Side-chain replacements in a minibinder against an HMA domain-containing protein

The target is an HMA domain-containing protein from Bacteroidota.

Target sequence: MTPIIEIFQTNVDSESIAQTILTEINNLFPELVVNFDLEDCDRILRLVTPSYDFVPKVSAILVDSGYQCEVLPDDISY

Starting minibinder sequence: DYALLKKLSKNERRKLVKIYKKYAYGLAPIVPRDSSFEKKAEAFYRDAREQGLTKFSKKEYKQVYSEIHDLYMRYRAEKRKANAANQ

The two are predicted to dock like this:
């Protein structure tokens, strides 16, 4: 089994809000591993998922709660 | 400026970016806590070889890790700036 790791830029800047969001994700999708790096200037949310199908579902949780959440794309031009 | 990335096909770059994310942003036990940049680049190289990406030497793939890192830091900074301008 090869896990998929995705990274989101967010504007979540409170540990209490981050913890609420992580709890909601785990309640809905207990198979996912999620954590925030709030010390990162982009307030990075890390997602370890068995399927790419969860990526938009996770971002929707943040967006529906009023936060920015943008996945780092695989194909960046230089 | 991104000299090694420019030598790779689009498909090769996409595969390497996925491996990059695994080691640059991965959690324990995949990435031990406080792993150095150099240790992450080494793990990236080993995983790339296991996936059949053998076009470059060890040194070159570790440089690819650095190039992807720099590219993502630029992308994130540009995105952050664009988001601030639109608010």
């Amino acid at each position: 089994m090869t896990p998929i790791i995705e990274i989101f830029q967010t504007n979540v800047d409170s540990e209490s809000i981050a913890q609420t969001i992580l709890t909601e994700i785990n309640n809905l999708f207990p198979e996912l591993v999620v954590n925030f790096d709030l010390e990162d200037c982009d307030r990075i949310l890390r997602l370890v998922t068995p399927s790419y199908d969860f990526v938009p579902k996770v971002s929707a949780i943040l967006v529906d709660s009023g936060y920015q959440c943008e996945v780092l794309p695989d194909d960046i031009s230089y | 400026d991104y000299a090694l990335l420019k030598k790779l096909s689009k498909n090769e770059r996409r595969k390497l970016v996925k491996i990059y994310k695994k080691y640059a942003y991965g959690l324990a036990p995949i990435v031990p806590r406080d792993s150095s940049f150099e240790k992450k680049a080494e793990a990236f190289y080993r995983d790339a070889r296991e996936q059949g990406l053998t076009k470059f030497s060890k040194k070159e793939y570790k440089q690819v890790y650095s190039e992807i890192h720099d590219l993502y830091m630029r992308y994130r900074a540009e995105k952050r700036k664009a988001n601030a301008a639109n608010q």

Every effect described here rests on an interface score from a structure prediction model, so structures and outcomes alike are computed, not measured.

The first variant is L5P, in helix 1 of the binder, where Leu5 rests against target Tyr78. The result is a predicted loss, and the starting design remains the running best. Pro5 makes no steady contact, and binder Lys6 and Arg13 also let go of Tyr78. Proline lacks a backbone NH and may distort the helix.

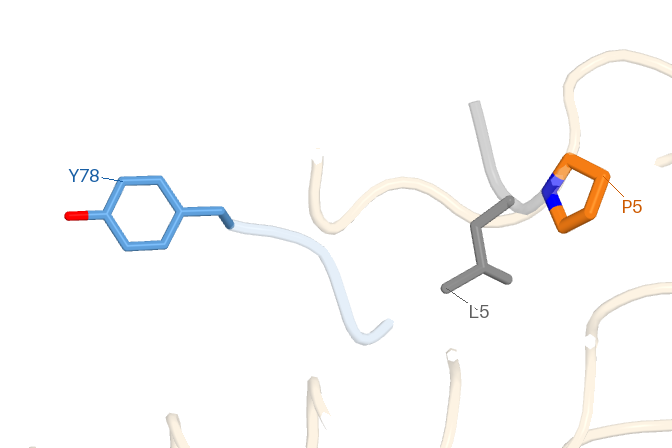
L5P near target Tyr78, with the old side chain in gray, the new one in orange and the target in blue. Dashes in these pictures mark polar contacts in a single prediction; only those that persist from model to model count as bonds in the text.

R76E reverses a charge in helix 4. Binder Arg76 forms salt bridges with target Asp40 and Asp42, touches Gln9, Ile44 and Leu72, and hydrogen-bonds to Gln9 through its backbone. Predicted binding is far weaker. The binder can no longer be placed with confidence, so its contacts are unknown, but repulsion between glutamate and the two aspartates is a likely cause.

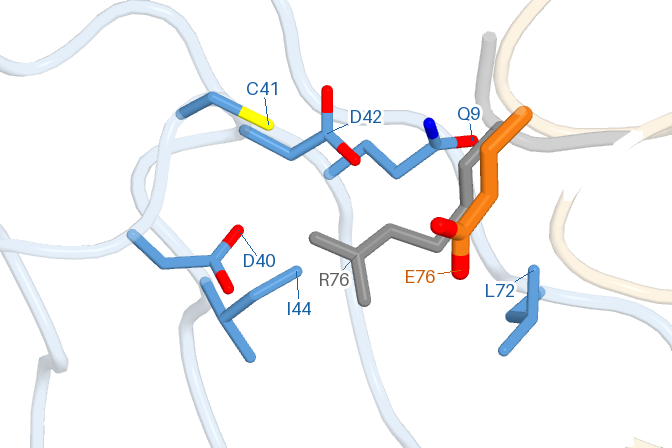
R76E with target Gln9, Asp40, Asp42, Ile44 and Leu72.

One turn along, R80S shortens an arginine that lies against target Asp42 and forms a salt bridge with it. This variant is inferior by the score. Ser80 hydrogen-bonds to Asp42, but a neutral hydroxyl probably cannot make up for the charge pair.

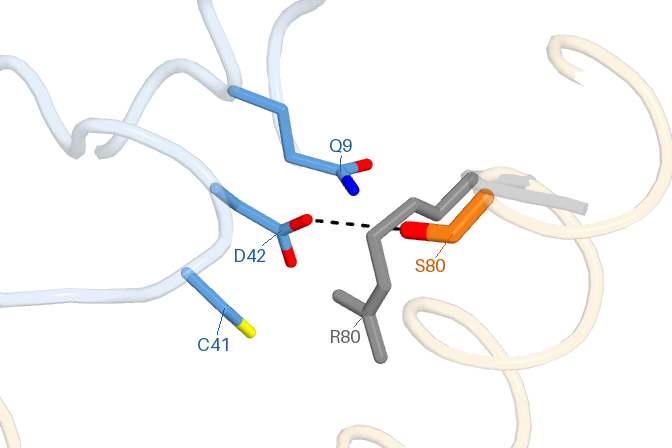
R80S beside target Gln9, Cys41 and Asp42.

Y72M replaces a helix 4 tyrosine that contacts target Leu72 and Ile76 and hydrogen-bonds to the backbone of Pro73. The predicted gain is large, and the variant becomes the running best. Met72 keeps both nonpolar contacts without the hydrogen bond, while in helix 2 binder Arg14, Lys21 and Tyr25 add contacts with target Asp74, Ile7 and Ile44, respectively. The slimmer, flexible side chain may let the binder settle more closely.

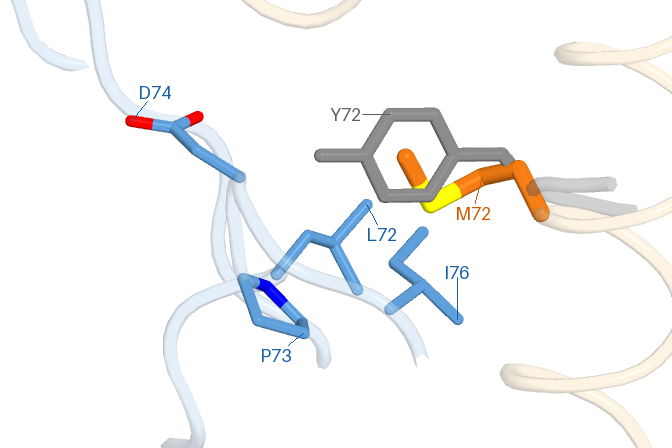
Y72M among target Leu72, Pro73, Asp74 and Ile76.

With Met72 carried forward, K18Q changes a helix 2 lysine that forms a salt bridge with target Asp74 and a hydrogen bond with Tyr52. This variant is expected to be a stronger binder, making Y72M/K18Q the running best. Gln18 switches partners, lying against target Ile4 and Ile5 and hydrogen-bonding to the Ile5 backbone. Binder Arg13 also gains a salt bridge to target Asp75. An amide pairs well with exposed backbone, which plausibly fastens helix 2 to this strand.

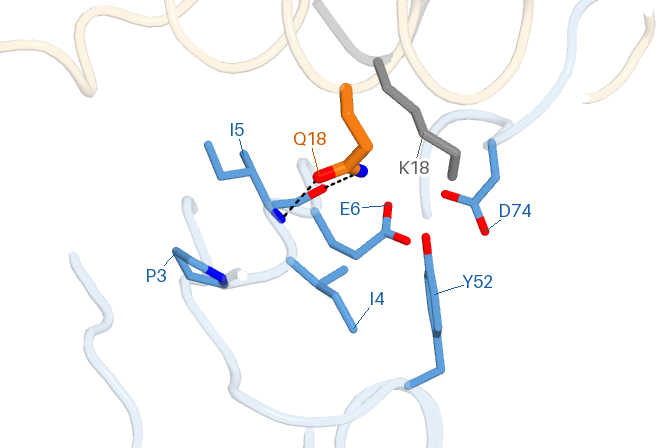
K18Q with target Ile4, Ile5, Tyr52 and Asp74.

R76S removes the arginine that, in the running best, pairs with target Asp40 and Asp42 and touches Gln9 and Leu72. Predicted binding is weaker. Ser76 retains only the backbone hydrogen bond to Gln9. Binder Arg33 picks up a salt bridge to target Asp40, apparently too little to offset the missing side chain.

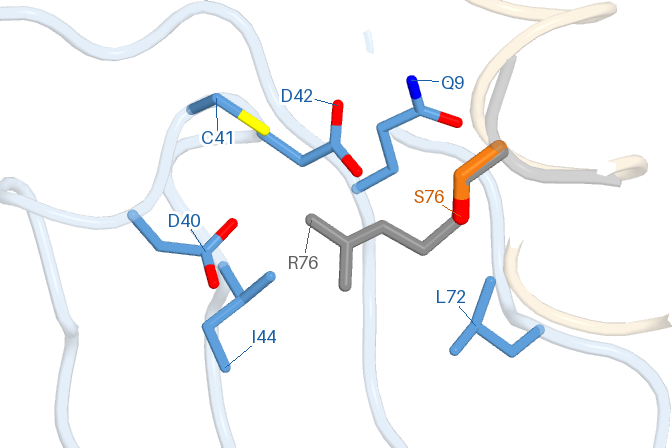
R76S with target Gln9, Asp40, Asp42 and Leu72.

Q18V puts a branched, nonpolar residue in place of the glutamine that meets target Ile4 and Ile5. A large predicted loss follows. Val18 leaves the strand and only grazes target Asp74, and the bridge from binder Arg13 to target Asp75 disappears. Although the glutamine's partners are hydrophobic, its reach and backbone hydrogen bond seem to be what suit them.

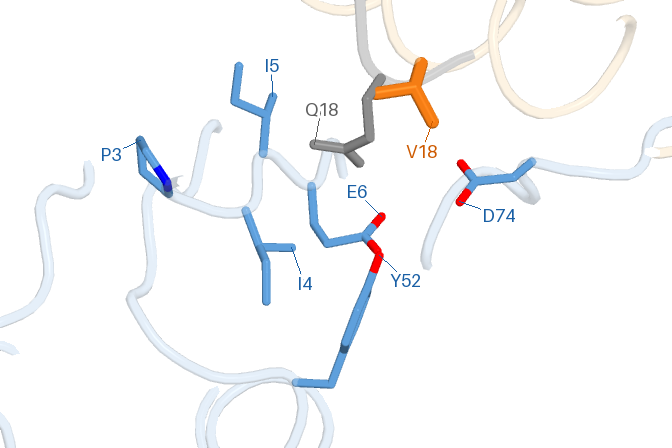
Q18V near target Ile4, Ile5 and Asp74.

In helix 1, K6F exchanges a lysine that leans on target Tyr78 for an aromatic residue. The score is essentially unchanged, and the replacement is not kept. Phe6 touches the same tyrosine while binder Leu5 loses it, so the ring may simply trade one contact for another.

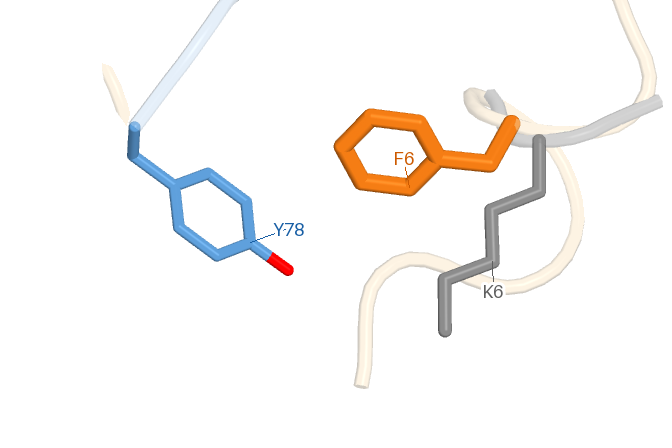
K6F beside target Tyr78.

R33Y alters a binder loop, where Arg33 forms salt bridges with target Asp37 and Glu39 but also sits near the positive Arg46. The variant is far inferior by the score. Tyr33 offers just a hydrogen bond to Asp37, and binder Gln18 loses its packing against target Ile4 and Ile5. Attraction to the acidic pair appears to outweigh any repulsion from Arg46.

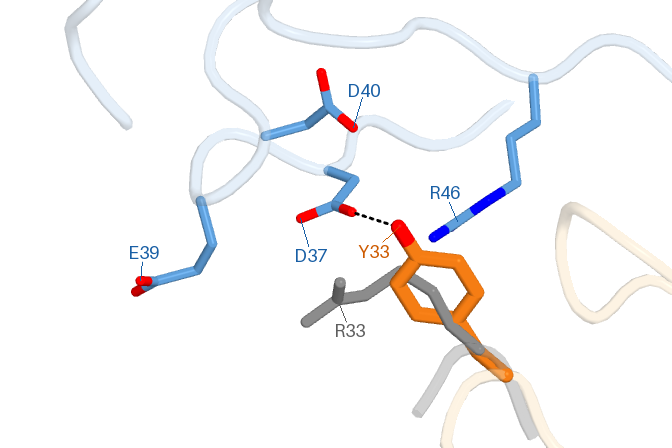
R33Y with target Asp37, Glu39, Asp40 and Arg46.

L71N brings a polar side chain to helix 4, where binder Leu71 contacts target Ile76 and Tyr78. Predicted binding stays about the same, and the running best keeps leucine. Asn71 still touches Ile76 and adds a hydrogen bond to the backbone of target Ser77, which may compensate for leaving Tyr78.

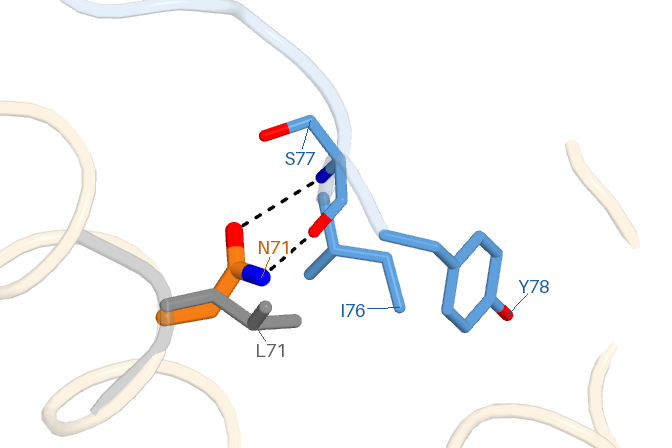
L71N alongside target Ile76, Ser77 and Tyr78.

R80V replaces the binder arginine whose contact in the running best is a salt bridge to target Asp42. This variant is expected to be a much weaker binder. Val80 scarcely reaches Gln9 and Asp42, and binder Asn83 parts from target Gln68. Together with R80S, this suggests that the site favors a positive charge, and valine cannot even supply serine's hydrogen bond.

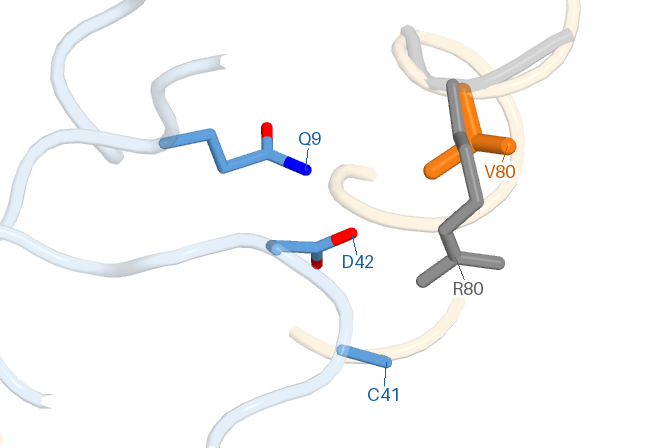
R80V beside target Gln9, Cys41 and Asp42.

K79R swaps one basic residue for another in helix 4, where Lys79 lies along target Glu70 and pairs with its charge. The score hardly moves, so lysine stays. Arg79 preserves the salt bridge, suggesting that either positive group can serve.

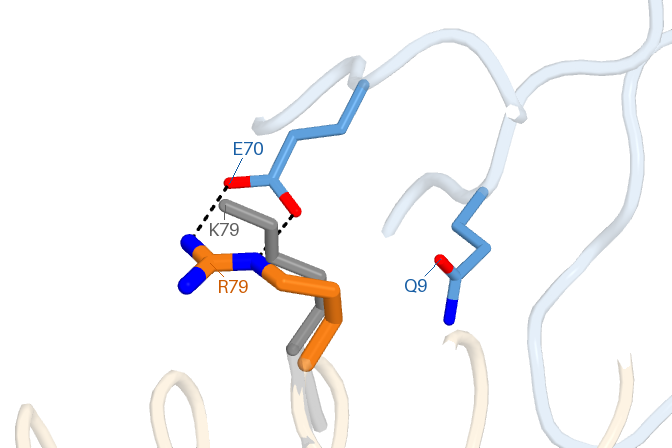
K79R with target Gln9 and Glu70.

L27S changes a binder loop leucine that nestles against target Ile5 and Arg46. The predicted loss is large. Ser27 makes only glancing contact with target Asn35 and Arg46, and binder Arg13 and Arg14 lose target Asp75. Leucine's nonpolar bulk probably fills a space by the target's strands and helps keep neighboring helix 2 in position.

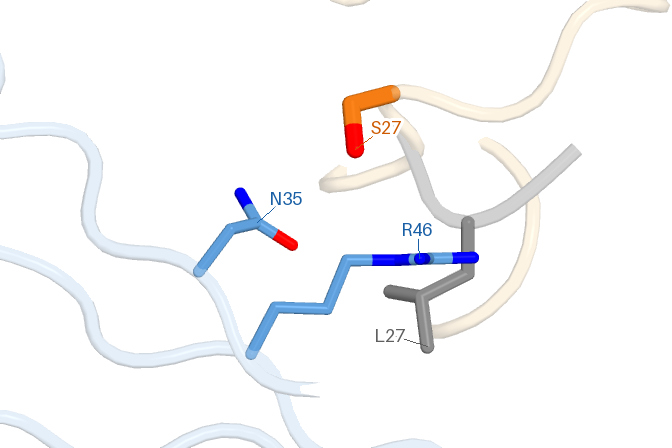
L27S near target Asn35 and Arg46, with the old binder overlaid on the new pose.

Toward the end of helix 4, N83S shortens an asparagine that touches target Gln68. Predicted binding is about level with the running best, which keeps asparagine. Ser83 only brushes Gln68, so this outlying contact probably contributes little.

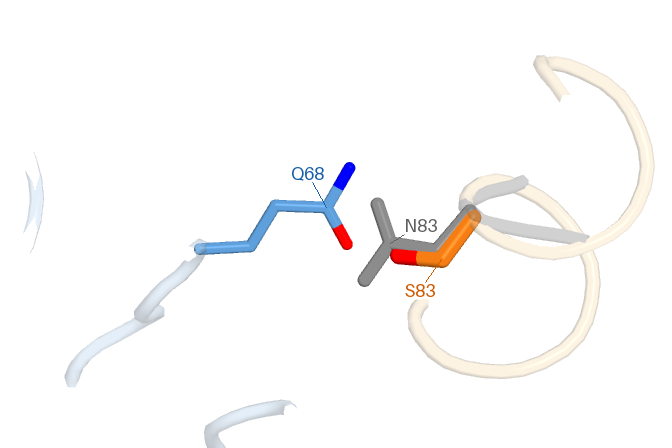
N83S beside target Gln68.

Y75Q replaces a helix 4 tyrosine that rests on target Glu70 and Pro73 and hydrogen-bonds to Glu70 and the Val71 backbone. Predicted binding is much weaker. Gln75 retains only the Pro73 contact. The rigid ring likely does two jobs, providing a broad surface and holding its hydroxyl within reach of the target strand.

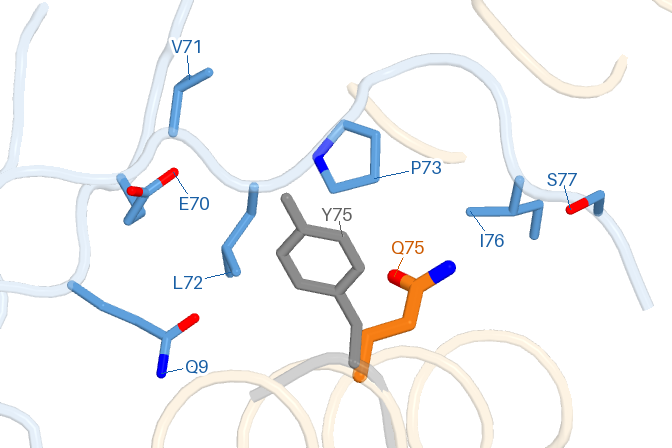
Y75Q with target Glu70, Val71 and Pro73.

K22Y places an aromatic ring in helix 2, where binder Lys22 lies against target Ile5. The outcome is a predicted loss. Tyr22 still touches Ile5, but binder Arg14, Val17 and Gln18 lose their packing against target Asp75, Ile76 and Ile4, respectively. The bulkier ring may nudge the helix out of position without finding a new partner of its own.

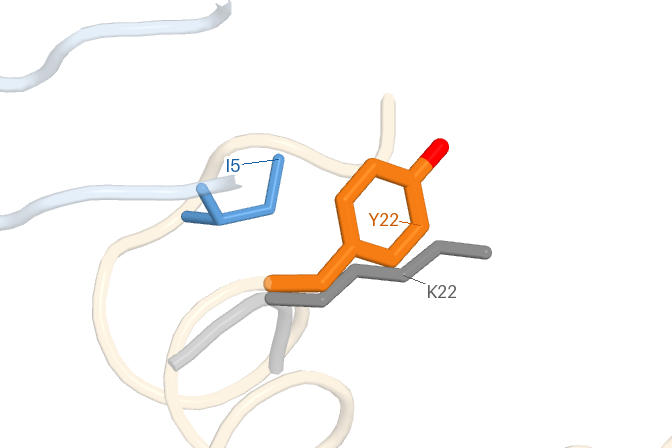
K22Y beside target Ile5.

R76H substitutes histidine for the binder arginine that bridges target Asp40 and Asp42 and contacts Gln9 and Leu72. By the score, this variant is far inferior. His76 keeps the packing and hydrogen-bonds to Gln9 and Asp42, yet both salt bridges are gone. Histidine is shorter and mostly neutral, so this result, like those for glutamate and serine, points to a need for a long, positive side chain. The contacts do not explain why histidine costs more than serine.

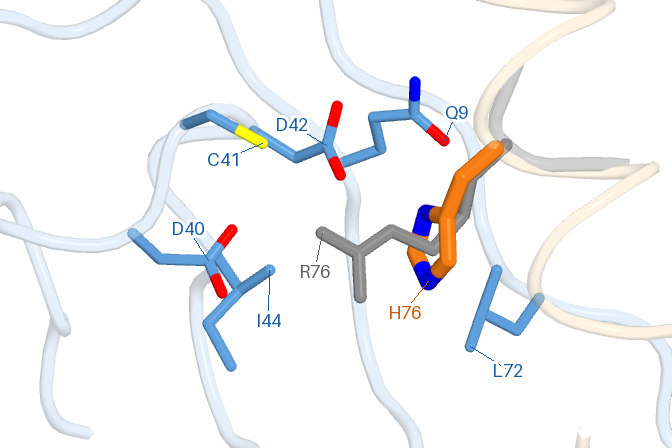
R76H with target Gln9, Asp40, Asp42 and Leu72.

N83Y enlarges the helix 4 asparagine that sits against target Gln68. There is no appreciable change in the score, and the replacement is not carried forward. Tyr83 rests on the same glutamine. Since a smaller and a larger residue both leave the score about level, this position seems to tolerate a range of sizes.

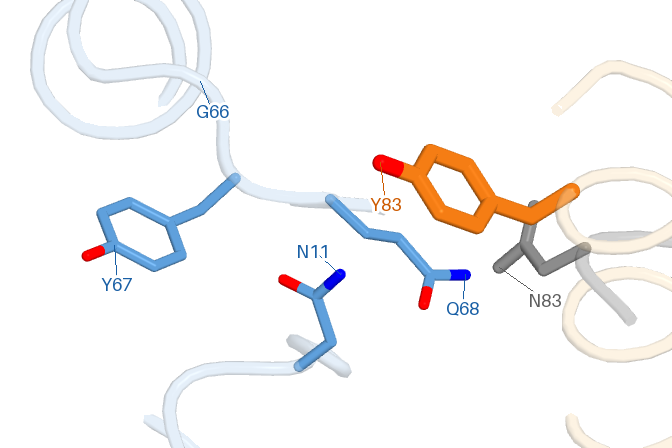
N83Y near target Asn11, Gly66, Tyr67 and Gln68.

The best design overall is Y72M/K18Q. It is expected to be a far stronger binder than the starting design, and its interface is predicted with confidence.

Final minibinder sequence: DYALLKKLSKNERRKLVQIYKKYAYGLAPIVPRDSSFEKKAEAFYRDAREQGLTKFSKKEYKQVYSEIHDLMMRYRAEKRKANAANQ

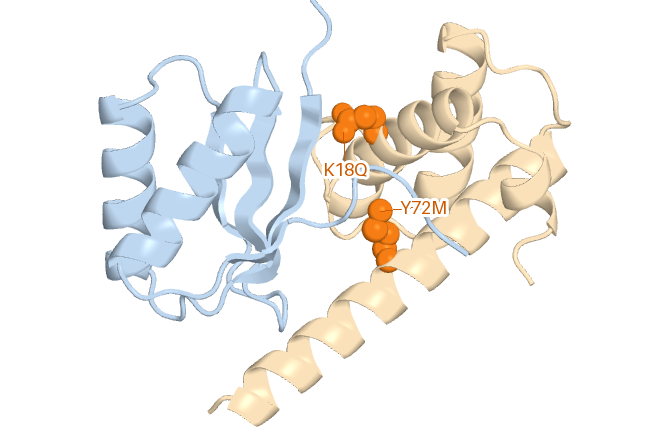
The whole final complex, with the target in pale blue, the binder in pale orange and the Y72M/K18Q side chains as orange spheres.

Against this target, the predictions favor positive side chains facing the acidic stretch from Asp37 to Asp42. Binder Arg33 pairs with target Asp37 and Glu39, binder Arg76 with Asp40 and Asp42, and binder Arg80 with Asp42. Every neutral or acidic replacement tried at these positions brings a predicted loss, even when it offers a hydrogen bond instead. At binder position 79, opposite target Glu70, lysine and arginine score alike.

Elsewhere, the predictions favor a close match of shape and hydrogen bonding. Binder position 72 does better with flexible, nonpolar methionine than with tyrosine against target Leu72, Pro73 and Ile76. Position 18 prefers glutamine, which reaches the backbone of target Ile5, to lysine or valine. Position 27 benefits from leucine's bulk against target Ile5 and Arg46, and position 75 from a tyrosine that both packs and hydrogen-bonds around target Glu70. Binder positions 6, 71 and 83 accept the replacements tried with little predicted effect. Besides the loss of the three arginines, the changes to avoid according to these predictions are proline at binder position 5, valine at 18, tyrosine at 22, serine at 27 and glutamine at 75.